# Fitting a minibinder to the helices of YbaB

How can a small protein grip a surface where oily leucines and phenylalanines lie among charged arginines, lysines and aspartates? This is the problem posed by the DNA-binding protein YbaB from Pseudonocardiaceae.

Target sequence: MVRPMIDPAARKADYERLRDDLLEIRQRIADIEATADSPDGLVSATVVGRGELSELYLDPRIYRTTDSKALAASIVDTIRDAVTRSQEQLFDITRQFLPPNAKFEETDVHTGPFLHQLDRKIKGEL

Starting 64-residue minibinder: SLEAAVEAAKEGEFSEKELLKLFKEAFKEGNEEAAKQLVEIAEEQNFEDAEFYFQMYAFASLIQ

The predicted pose of the binder on its target:
């Protein structure tokens, strides 16, 4: 167990460094951009940040089909792929705040980094 | 209950470490009211570590 610091100025400096690191991480997250394409190339989706759809491209060849159900499914799948790619980037950006053995598939990338850091503080490791 | 624990914390019955644990539970439950009250408690009781981490939670919530 780490003993409490007796120098308030040193403790404040540590917290200011953490805040600065988190502000940088916040900016890197805001700059996330992820694009996925459907297998046939007719659909492309781009998401930004934590997975907000920013662009959807539909190739003009989509007007040659009458199967609207298949097209809708392709669009949904492509957006889902783009979101997954953005979450992989988020995981990589915040990895330093996760356990070293953390796996993308088992991590809530939106809350896990903060919860892990909070747990470490409670345990006296920070 | 979380509400009962927050009321006890207002009376000064909780250490800083215990307050951090209570905040973790509020965060996991999505209980914004409890989280806000815990920020106020940490400020009133000069729990600098807890206050800092609670404000970092508020900051992190803005990036969600």
């Amino acid at each position: 167990m780490v003993r409490p610091m007796i120098d308030p100025a040193a403790r404040k400096a540590d917290y200011e460094r953490l805040r600065d690191d988190l502000l940088e991480i916040r900016q890197r997250i805001a700059d996330i951009e992820a694009t996925a394409d459907s297998p046939d190339g007719l659909v492309s989706a781009t998401v930004v940040g934590r997975g907000e759809l920013s662009e959807l491209y539909l190739d003009p060849r989509i007007y040659r089909t009458t199967d609207s159900k298949a097209l809708a499914a392709s669009i949904v799948d492509t957006i889902r792929d783009a979101v997954t790619r953005s979450q992989e980037q988020l995981f990589d950006i915040t990895r330093q705040f996760l356990p070293p053995n953390a796996k993308f598939e088992e991590t809530d990338v939106h809350t896990g980094p903060f919860l892990h850091q909070l747990d470490r503080k409670i345990k006296g490791e920070l | 209950s979380l509400e009962a624990a927050v009321e006890a914390a207002k009376e000064g019955e909780f250490s800083e470490k215990e307050l951090l644990k209570l905040f973790k539970e509020a965060f996991k439950e999505g209980n914004e009211e409890a989280a806000k009250q815990l920020v106020e408690i940490a400020e009133e009781q000069n729990f600098e570590d807890a206050e800092f981490y609670f404000q970092m939670y508020a900051f992190a919530s803005l990036i969600q």

All structures and binding outcomes here are computed, not measured. Substitutions always refer to the binder and are made on the best design so far.

## Y53Q, F59R and L62F

In binder helix 4, Tyr53 rests on target Lys121, Phe59 meets target Leu22, and Leu62 grazes target Arg26. Is changing all three an improvement or a regression?

Neither; predicted binding is about on par, so the starting design stays. The binder shifts: Gln53 still meets target Lys121, Arg59 makes a backbone hydrogen bond to target Arg26, and Phe62 covers target Leu22, Ile25 and Phe97. A backbone hydrogen bond to target Arg50 passes from binder Ile63 to Phe62. Gains and losses may cancel.

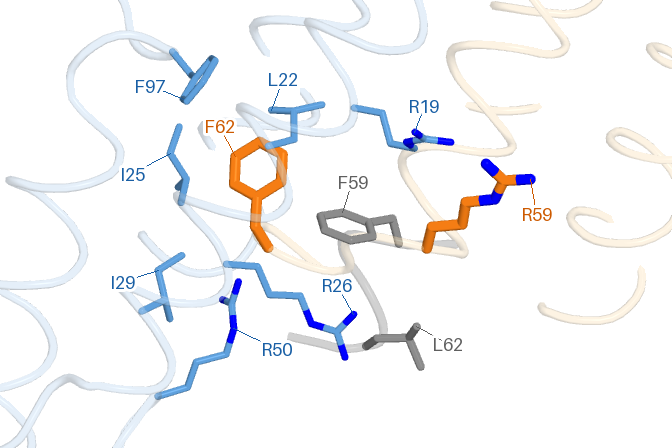
L62F and F59R near target Leu22, Arg26 and Phe97, with the old binder laid onto the new pose, old side chains gray, new ones orange and target residues blue. Here and below, any dashes link polar atoms that lie close in one sampled model; the text counts only contacts that most of the models share.

## F27L, F52L and S61T

Binder Phe27, in helix 2, contacts target Thr111, Phe114 and Leu115. In helix 4, Phe52 touches target Leu18, while Ser61 has no steady partner. Would you keep this design or drop it?

Drop it; predicted binding suffers. The binder cannot be placed reliably. Replacing two aromatic rings may leave gaps, though none of these substitutions is tested alone.

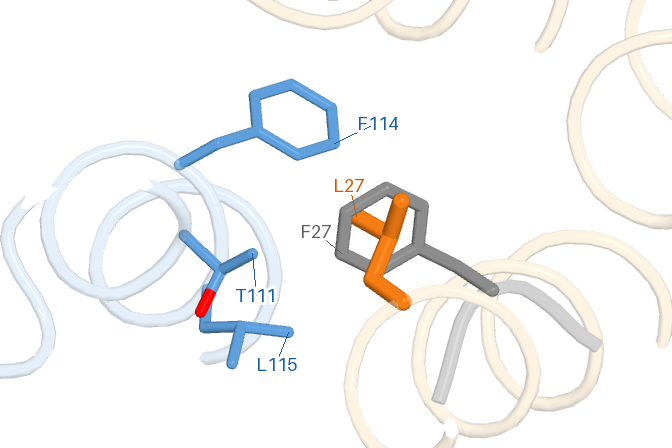
F27L beside target Thr111, Phe114 and Leu115.

## K17E, F52L and F59Y

Binder Lys17, in helix 2, brushes target Ile122, while Phe52 and Phe59 meet target Leu18 and Leu22. True or false: these substitutions boost affinity.

False; predicted affinity goes down, and the geometry is uncertain. F52L recurs from the previous design, which makes it a suspect without isolating it.

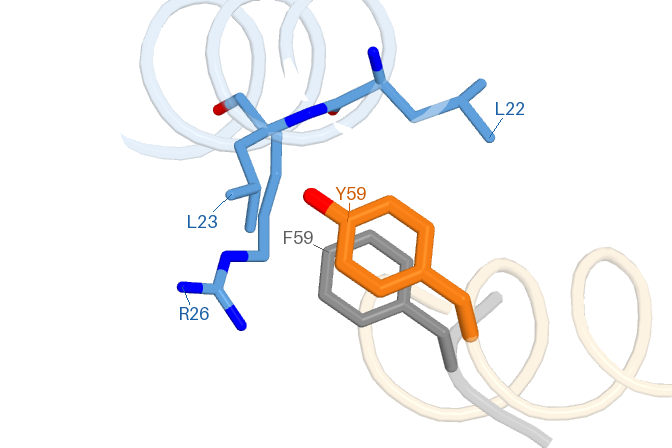
F59Y near target Leu22, Leu23 and Arg26.

## L20W

Leu20, in binder helix 2, lies against target Ile122. True or false: with L20W, the binder no longer binds as well as the best design so far.

True, predicted binding weakens. No dependable pose emerges, but tryptophan may be too bulky for the space leucine fills.

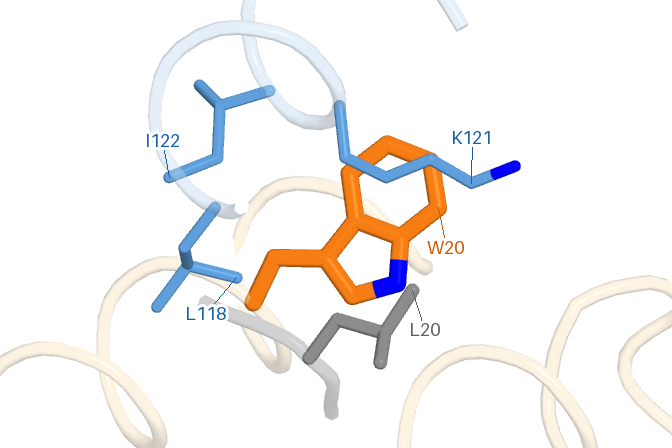
L20W with target Leu118, Lys121 and Ile122.

## F23R

Phe23, also in binder helix 2, meets target Phe114. What is the verdict on F23R: tighter, looser or the same?

Looser, by prediction, with no trustworthy placement. Arginine probably pays a penalty for bringing a charge onto a nonpolar patch.

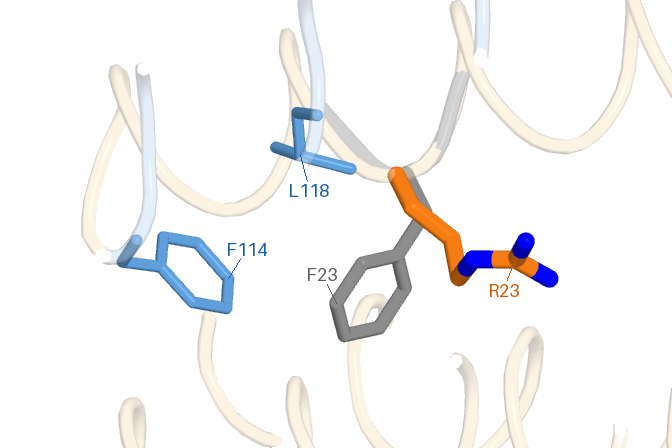
F23R beside target Phe114 and Leu118.

## K21R, K28A and Q64I

Binder helix 2 lays Lys21 on target Ile122 and Lys28 on target Leu115, while the terminal Gln64 skims target Arg50 and His110. Is binding increased, decreased or unchanged?

Decreased, as modelled. Alanine may give up the packing of lysine's long hydrocarbon stem, but the pose is too uncertain to explain the result.

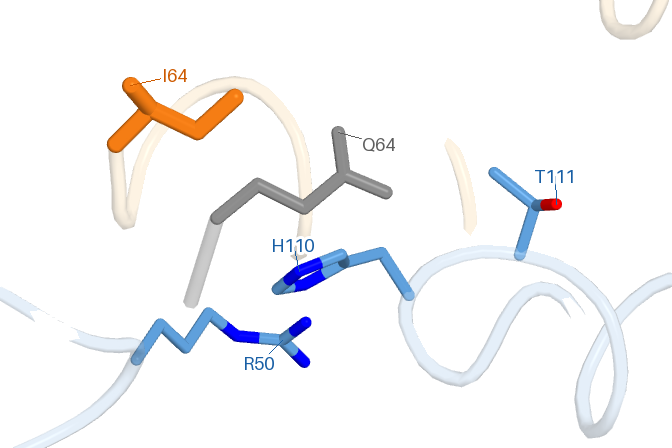
Q64I near target Arg50, His110 and Thr111, with the variant laid onto the earlier pose.

## K21L, K24N and D49Y

Binder Lys21 touches target Ile122, and nearby Lys24 contacts target Leu118 and forms a salt bridge with target Asp119. Asp49, in a binder loop, pairs with target Lys121. Is replacing them an improvement or a regression?

A predicted regression, without a settled pose. Removing the binder's charge from both salt bridges is a plausible cause.

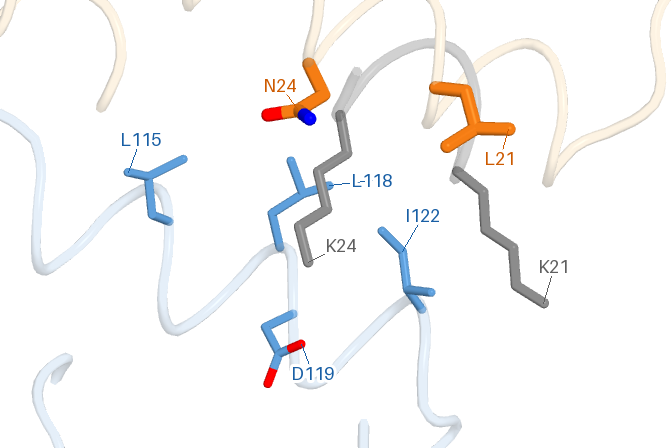
K24N and K21L near target Leu118, Asp119 and Ile122.

## K21D

Here binder Lys21, which leans on target Ile122, changes alone. Would you keep K21D or drop it?

Drop it; modelled binding suffers. The new contacts are unclear, but aspartate offers isoleucine little nonpolar surface and might be repelled by target Asp119.

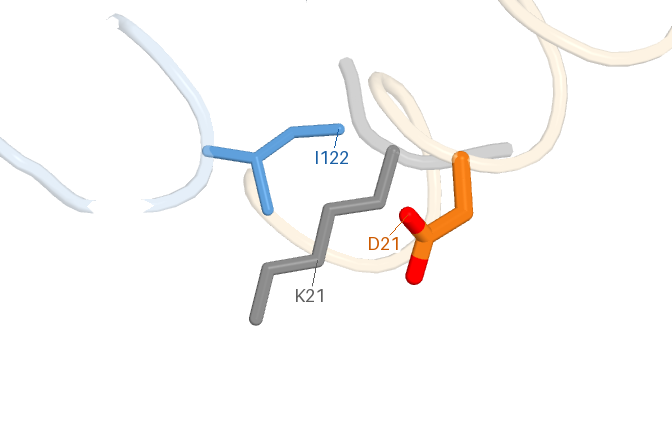
K21D beside target Ile122.

## E48R

Glu48, in a binder loop, sits against target Arg11. True or false: E48R boosts affinity.

False; predicted affinity goes down. The binder's position is unresolved, though repulsion between the arginines is a reasonable inference.

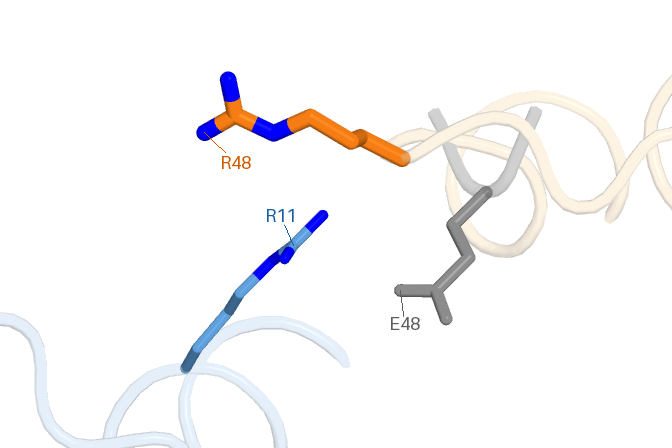
E48R beside target Arg11.

## F27I, D49M and F59W

Binder Phe27 covers target Thr111, Phe114 and Leu115, Asp49 pairs with target Lys121, and Phe59 meets target Leu22. True or false: this design binds less well than the best design so far.

True, predicted binding is weaker. Methionine cannot keep the salt bridge and tryptophan may crowd its site, but without a reliable pose the cause stays open.

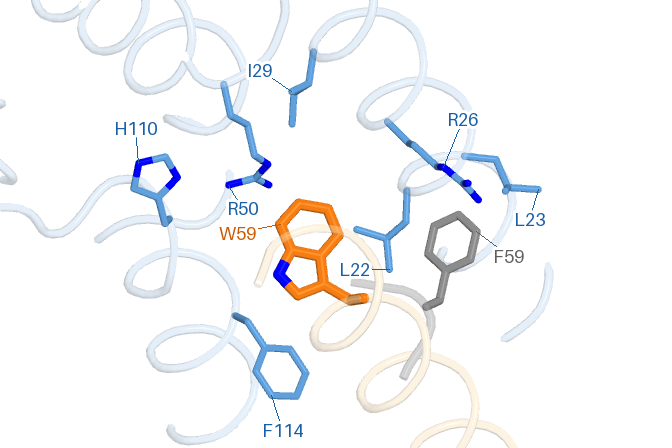
F59W near target Leu22, Arg26 and Phe114, with the variant laid onto the earlier pose.

## F52W

Binder Phe52 contacts target Leu18 from helix 4. Does F52W make binding tighter, looser or the same?

Tighter, by prediction, and F52W is carried forward. Trp52 reaches target Gln117, Leu118, Lys121 and Leu126, suggesting that the larger ring covers surface phenylalanine cannot.

Elsewhere in the binder, Glu48 gains a backbone hydrogen bond to target Tyr15, Glu51 meets that tyrosine, and Gln55 meets target Arg19. Lys28 leaves target Leu115, and Ile63 loses its bond to target Arg50.

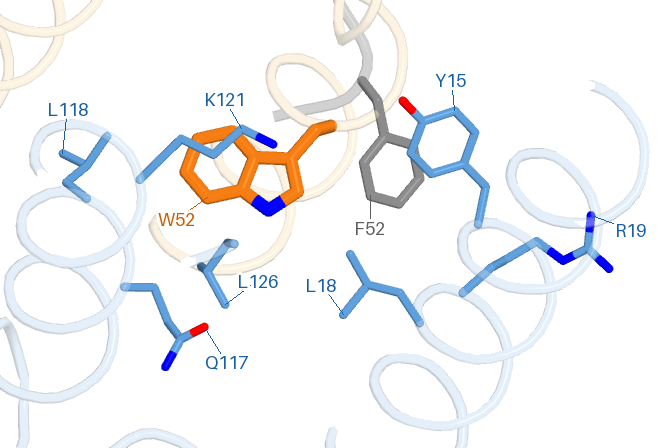
F52W among target Leu18, Gln117, Leu118, Lys121 and Leu126.

## Q55K

Gln55, in binder helix 4, hydrogen-bonds to the backbone of target Tyr15 and lies against target Leu18 and Arg19. With Q55K, is binding increased, decreased or unchanged?

Greatly decreased, as computed, with no clear placement. Lysine may lose the hydrogen bond while bringing a positive charge beside target Arg19.

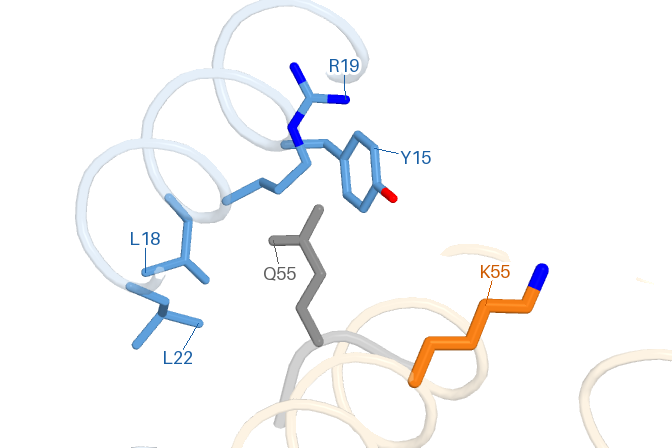
Q55K near target Tyr15, Leu18 and Arg19.

## E51L

Glu51, in binder helix 4, rests on target Tyr15. Is E51L an improvement or a regression?

A predicted regression. Leu51 still touches the tyrosine and binder Trp52 gains target Leu18, so the contacts do not explain it. Glutamate may better suit the positive charges nearby.

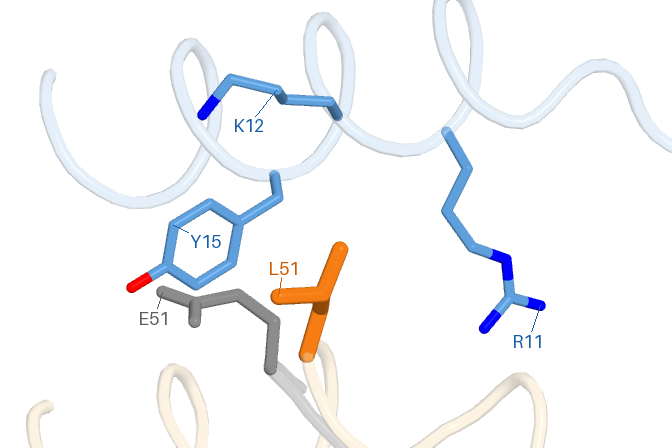
E51L near target Arg11, Lys12 and Tyr15.

## F14L, F23L and F27I

Phe14, in a binder loop, has no steady partner. In helix 2, Phe23 now meets target Leu118 and Phe27 meets target Phe114. Would you keep this design or drop it?

Keep it; predicted binding improves greatly, and all three substitutions join F52W. Leu14 still lacks a steady partner, Leu23 retains target Leu118, and Ile27 covers target Thr111, Phe114 and Leu115. Binder Lys24 gains packing against target Leu115 and Asp119, and Lys28 returns to target Leu115, although Trp52 leaves target Leu118.

Smaller nonpolar side chains may let helix 2 settle closer. No single substitution can take the credit, and F27I also appears in an earlier, rejected design.

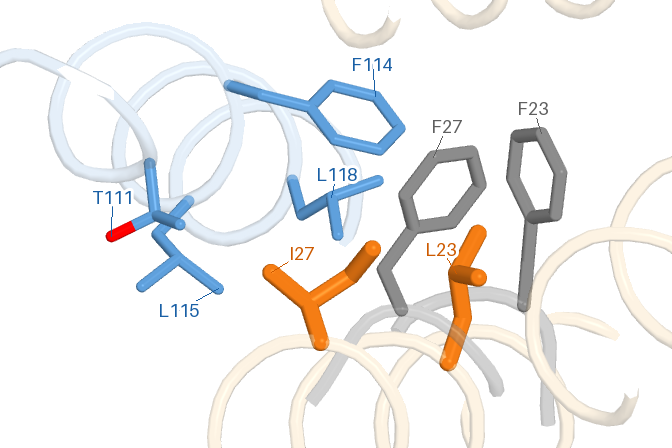
F27I and F23L beside target Thr111, Phe114, Leu115 and Leu118.

## E48Q

Binder Glu48 now forms a salt bridge with target Arg3 and backbone hydrogen bonds to target Arg11 and Tyr15. True or false: E48Q boosts affinity.

False; predicted affinity falls sharply. Gln48 keeps the hydrogen bonds but loses the salt bridge. Binder Lys24 also leaves target Leu115 and Leu118, while Trp52 regains the latter. Since glutamine has nearly glutamate's shape, the missing charge is the likely cause.

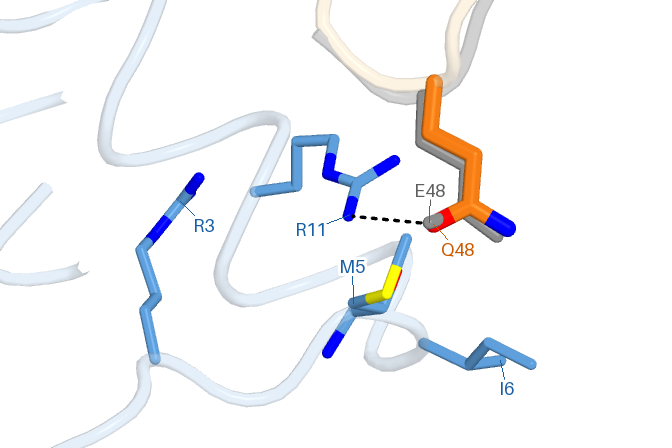
E48Q near target Arg3 and Arg11.

## L2I, F59L and S61E

Binder Phe59 now nestles among target Leu22, Thr94, Phe97 and Pro113. Leu2, in helix 1, and Ser61 lack steady partners. True or false: this design binds less well than the best design so far.

True, predicted binding is far weaker. Leu59 retains only target Leu22 and Phe97, Glu61 grazes target Arg50, and Ile2 makes no lasting contact. Binder Lys24, Glu48 and Gln55 lose contacts with target Leu115, Arg11 and Arg19, respectively, though Trp52 regains target Leu118. An underfilled pocket at position 59 is plausible, but F59L is not isolated.

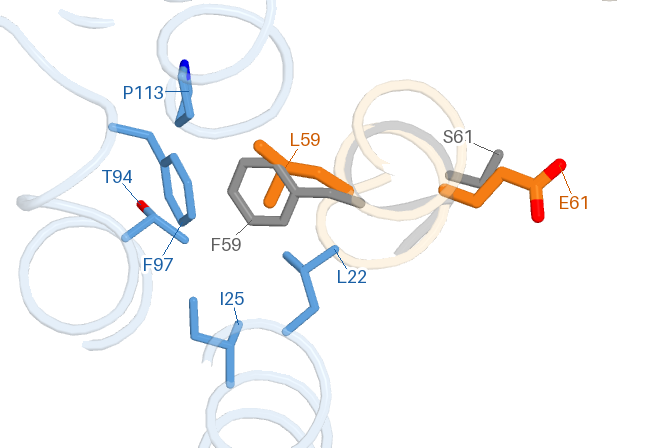
F59L and S61E with target Leu22, Thr94, Phe97 and Pro113.

## F54E, Q55K and F59L

In binder helix 4, Phe54 has no steady partner, Gln55 touches target Leu18 and Arg19, and Phe59 fills the pocket around target Phe97. Is binding tighter, looser or the same?

Much looser, by prediction. Glu54 skims target Tyr15 and Arg19, Lys55 touches target Leu18 and hydrogen-bonds to target Gln117, and Leu59 meets target Phe97 and Gln117. Binder Glu48 loses its salt bridge, and Lys24 leaves target Leu115 and Leu118. Q55K, damaging alone earlier, probably contributes.

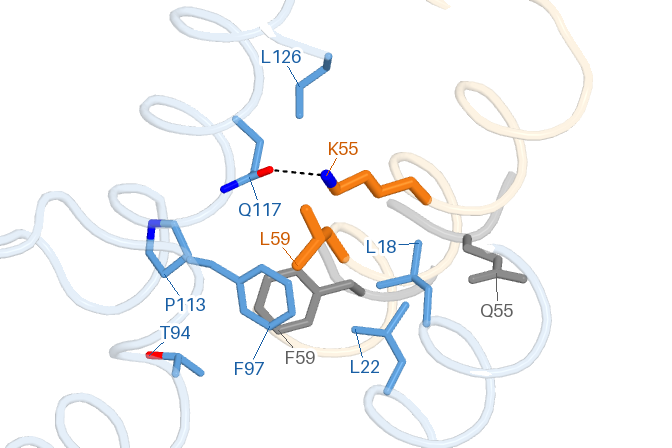
F59L and Q55K near target Leu18, Leu22, Phe97 and Gln117.

## What YbaB asks of a binder

The best design overall carries F14L, F23L, F27I and F52W. It is predicted to bind far better than the start, with a confidently modelled interface.

Final sequence: SLEAAVEAAKEGELSEKELLKLLKEAIKEGNEEAAKQLVEIAEEQNFEDAEWYFQMYAFASLIQ

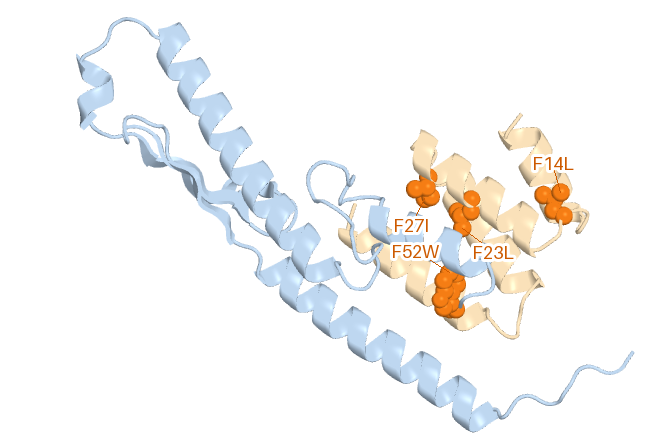
The final complex, with the target pale blue, the binder pale orange, and F14L, F23L, F27I and F52W as orange spheres.

On binder helix 2, the predictions favor medium-sized nonpolar side chains at positions 20, 23 and 27, facing target Phe114, Leu115, Leu118 and Ile122. On helix 4 they favor aromatic rings: Trp52 against target Tyr15, Gln117, Lys121 and Leu126, and Phe59 in the pocket around target Phe97. Binder Glu51 and neutral Gln55 are worth retaining, while Met56, Ala60, Leu62 and Ile63 extend the packing.

Around this core, the predictions favor matched charges: binder Lys24 with target Asp119, Glu48 with target Arg3, and Asp49 with target Arg11 and Lys121. They argue against tryptophan at binder position 20, aspartate at 21, leucine at 51, positive charge at 23 or 55, and losing the negative charge at 48. Shrinking Phe59 also looks unfavorable, though it is tested only alongside other substitutions.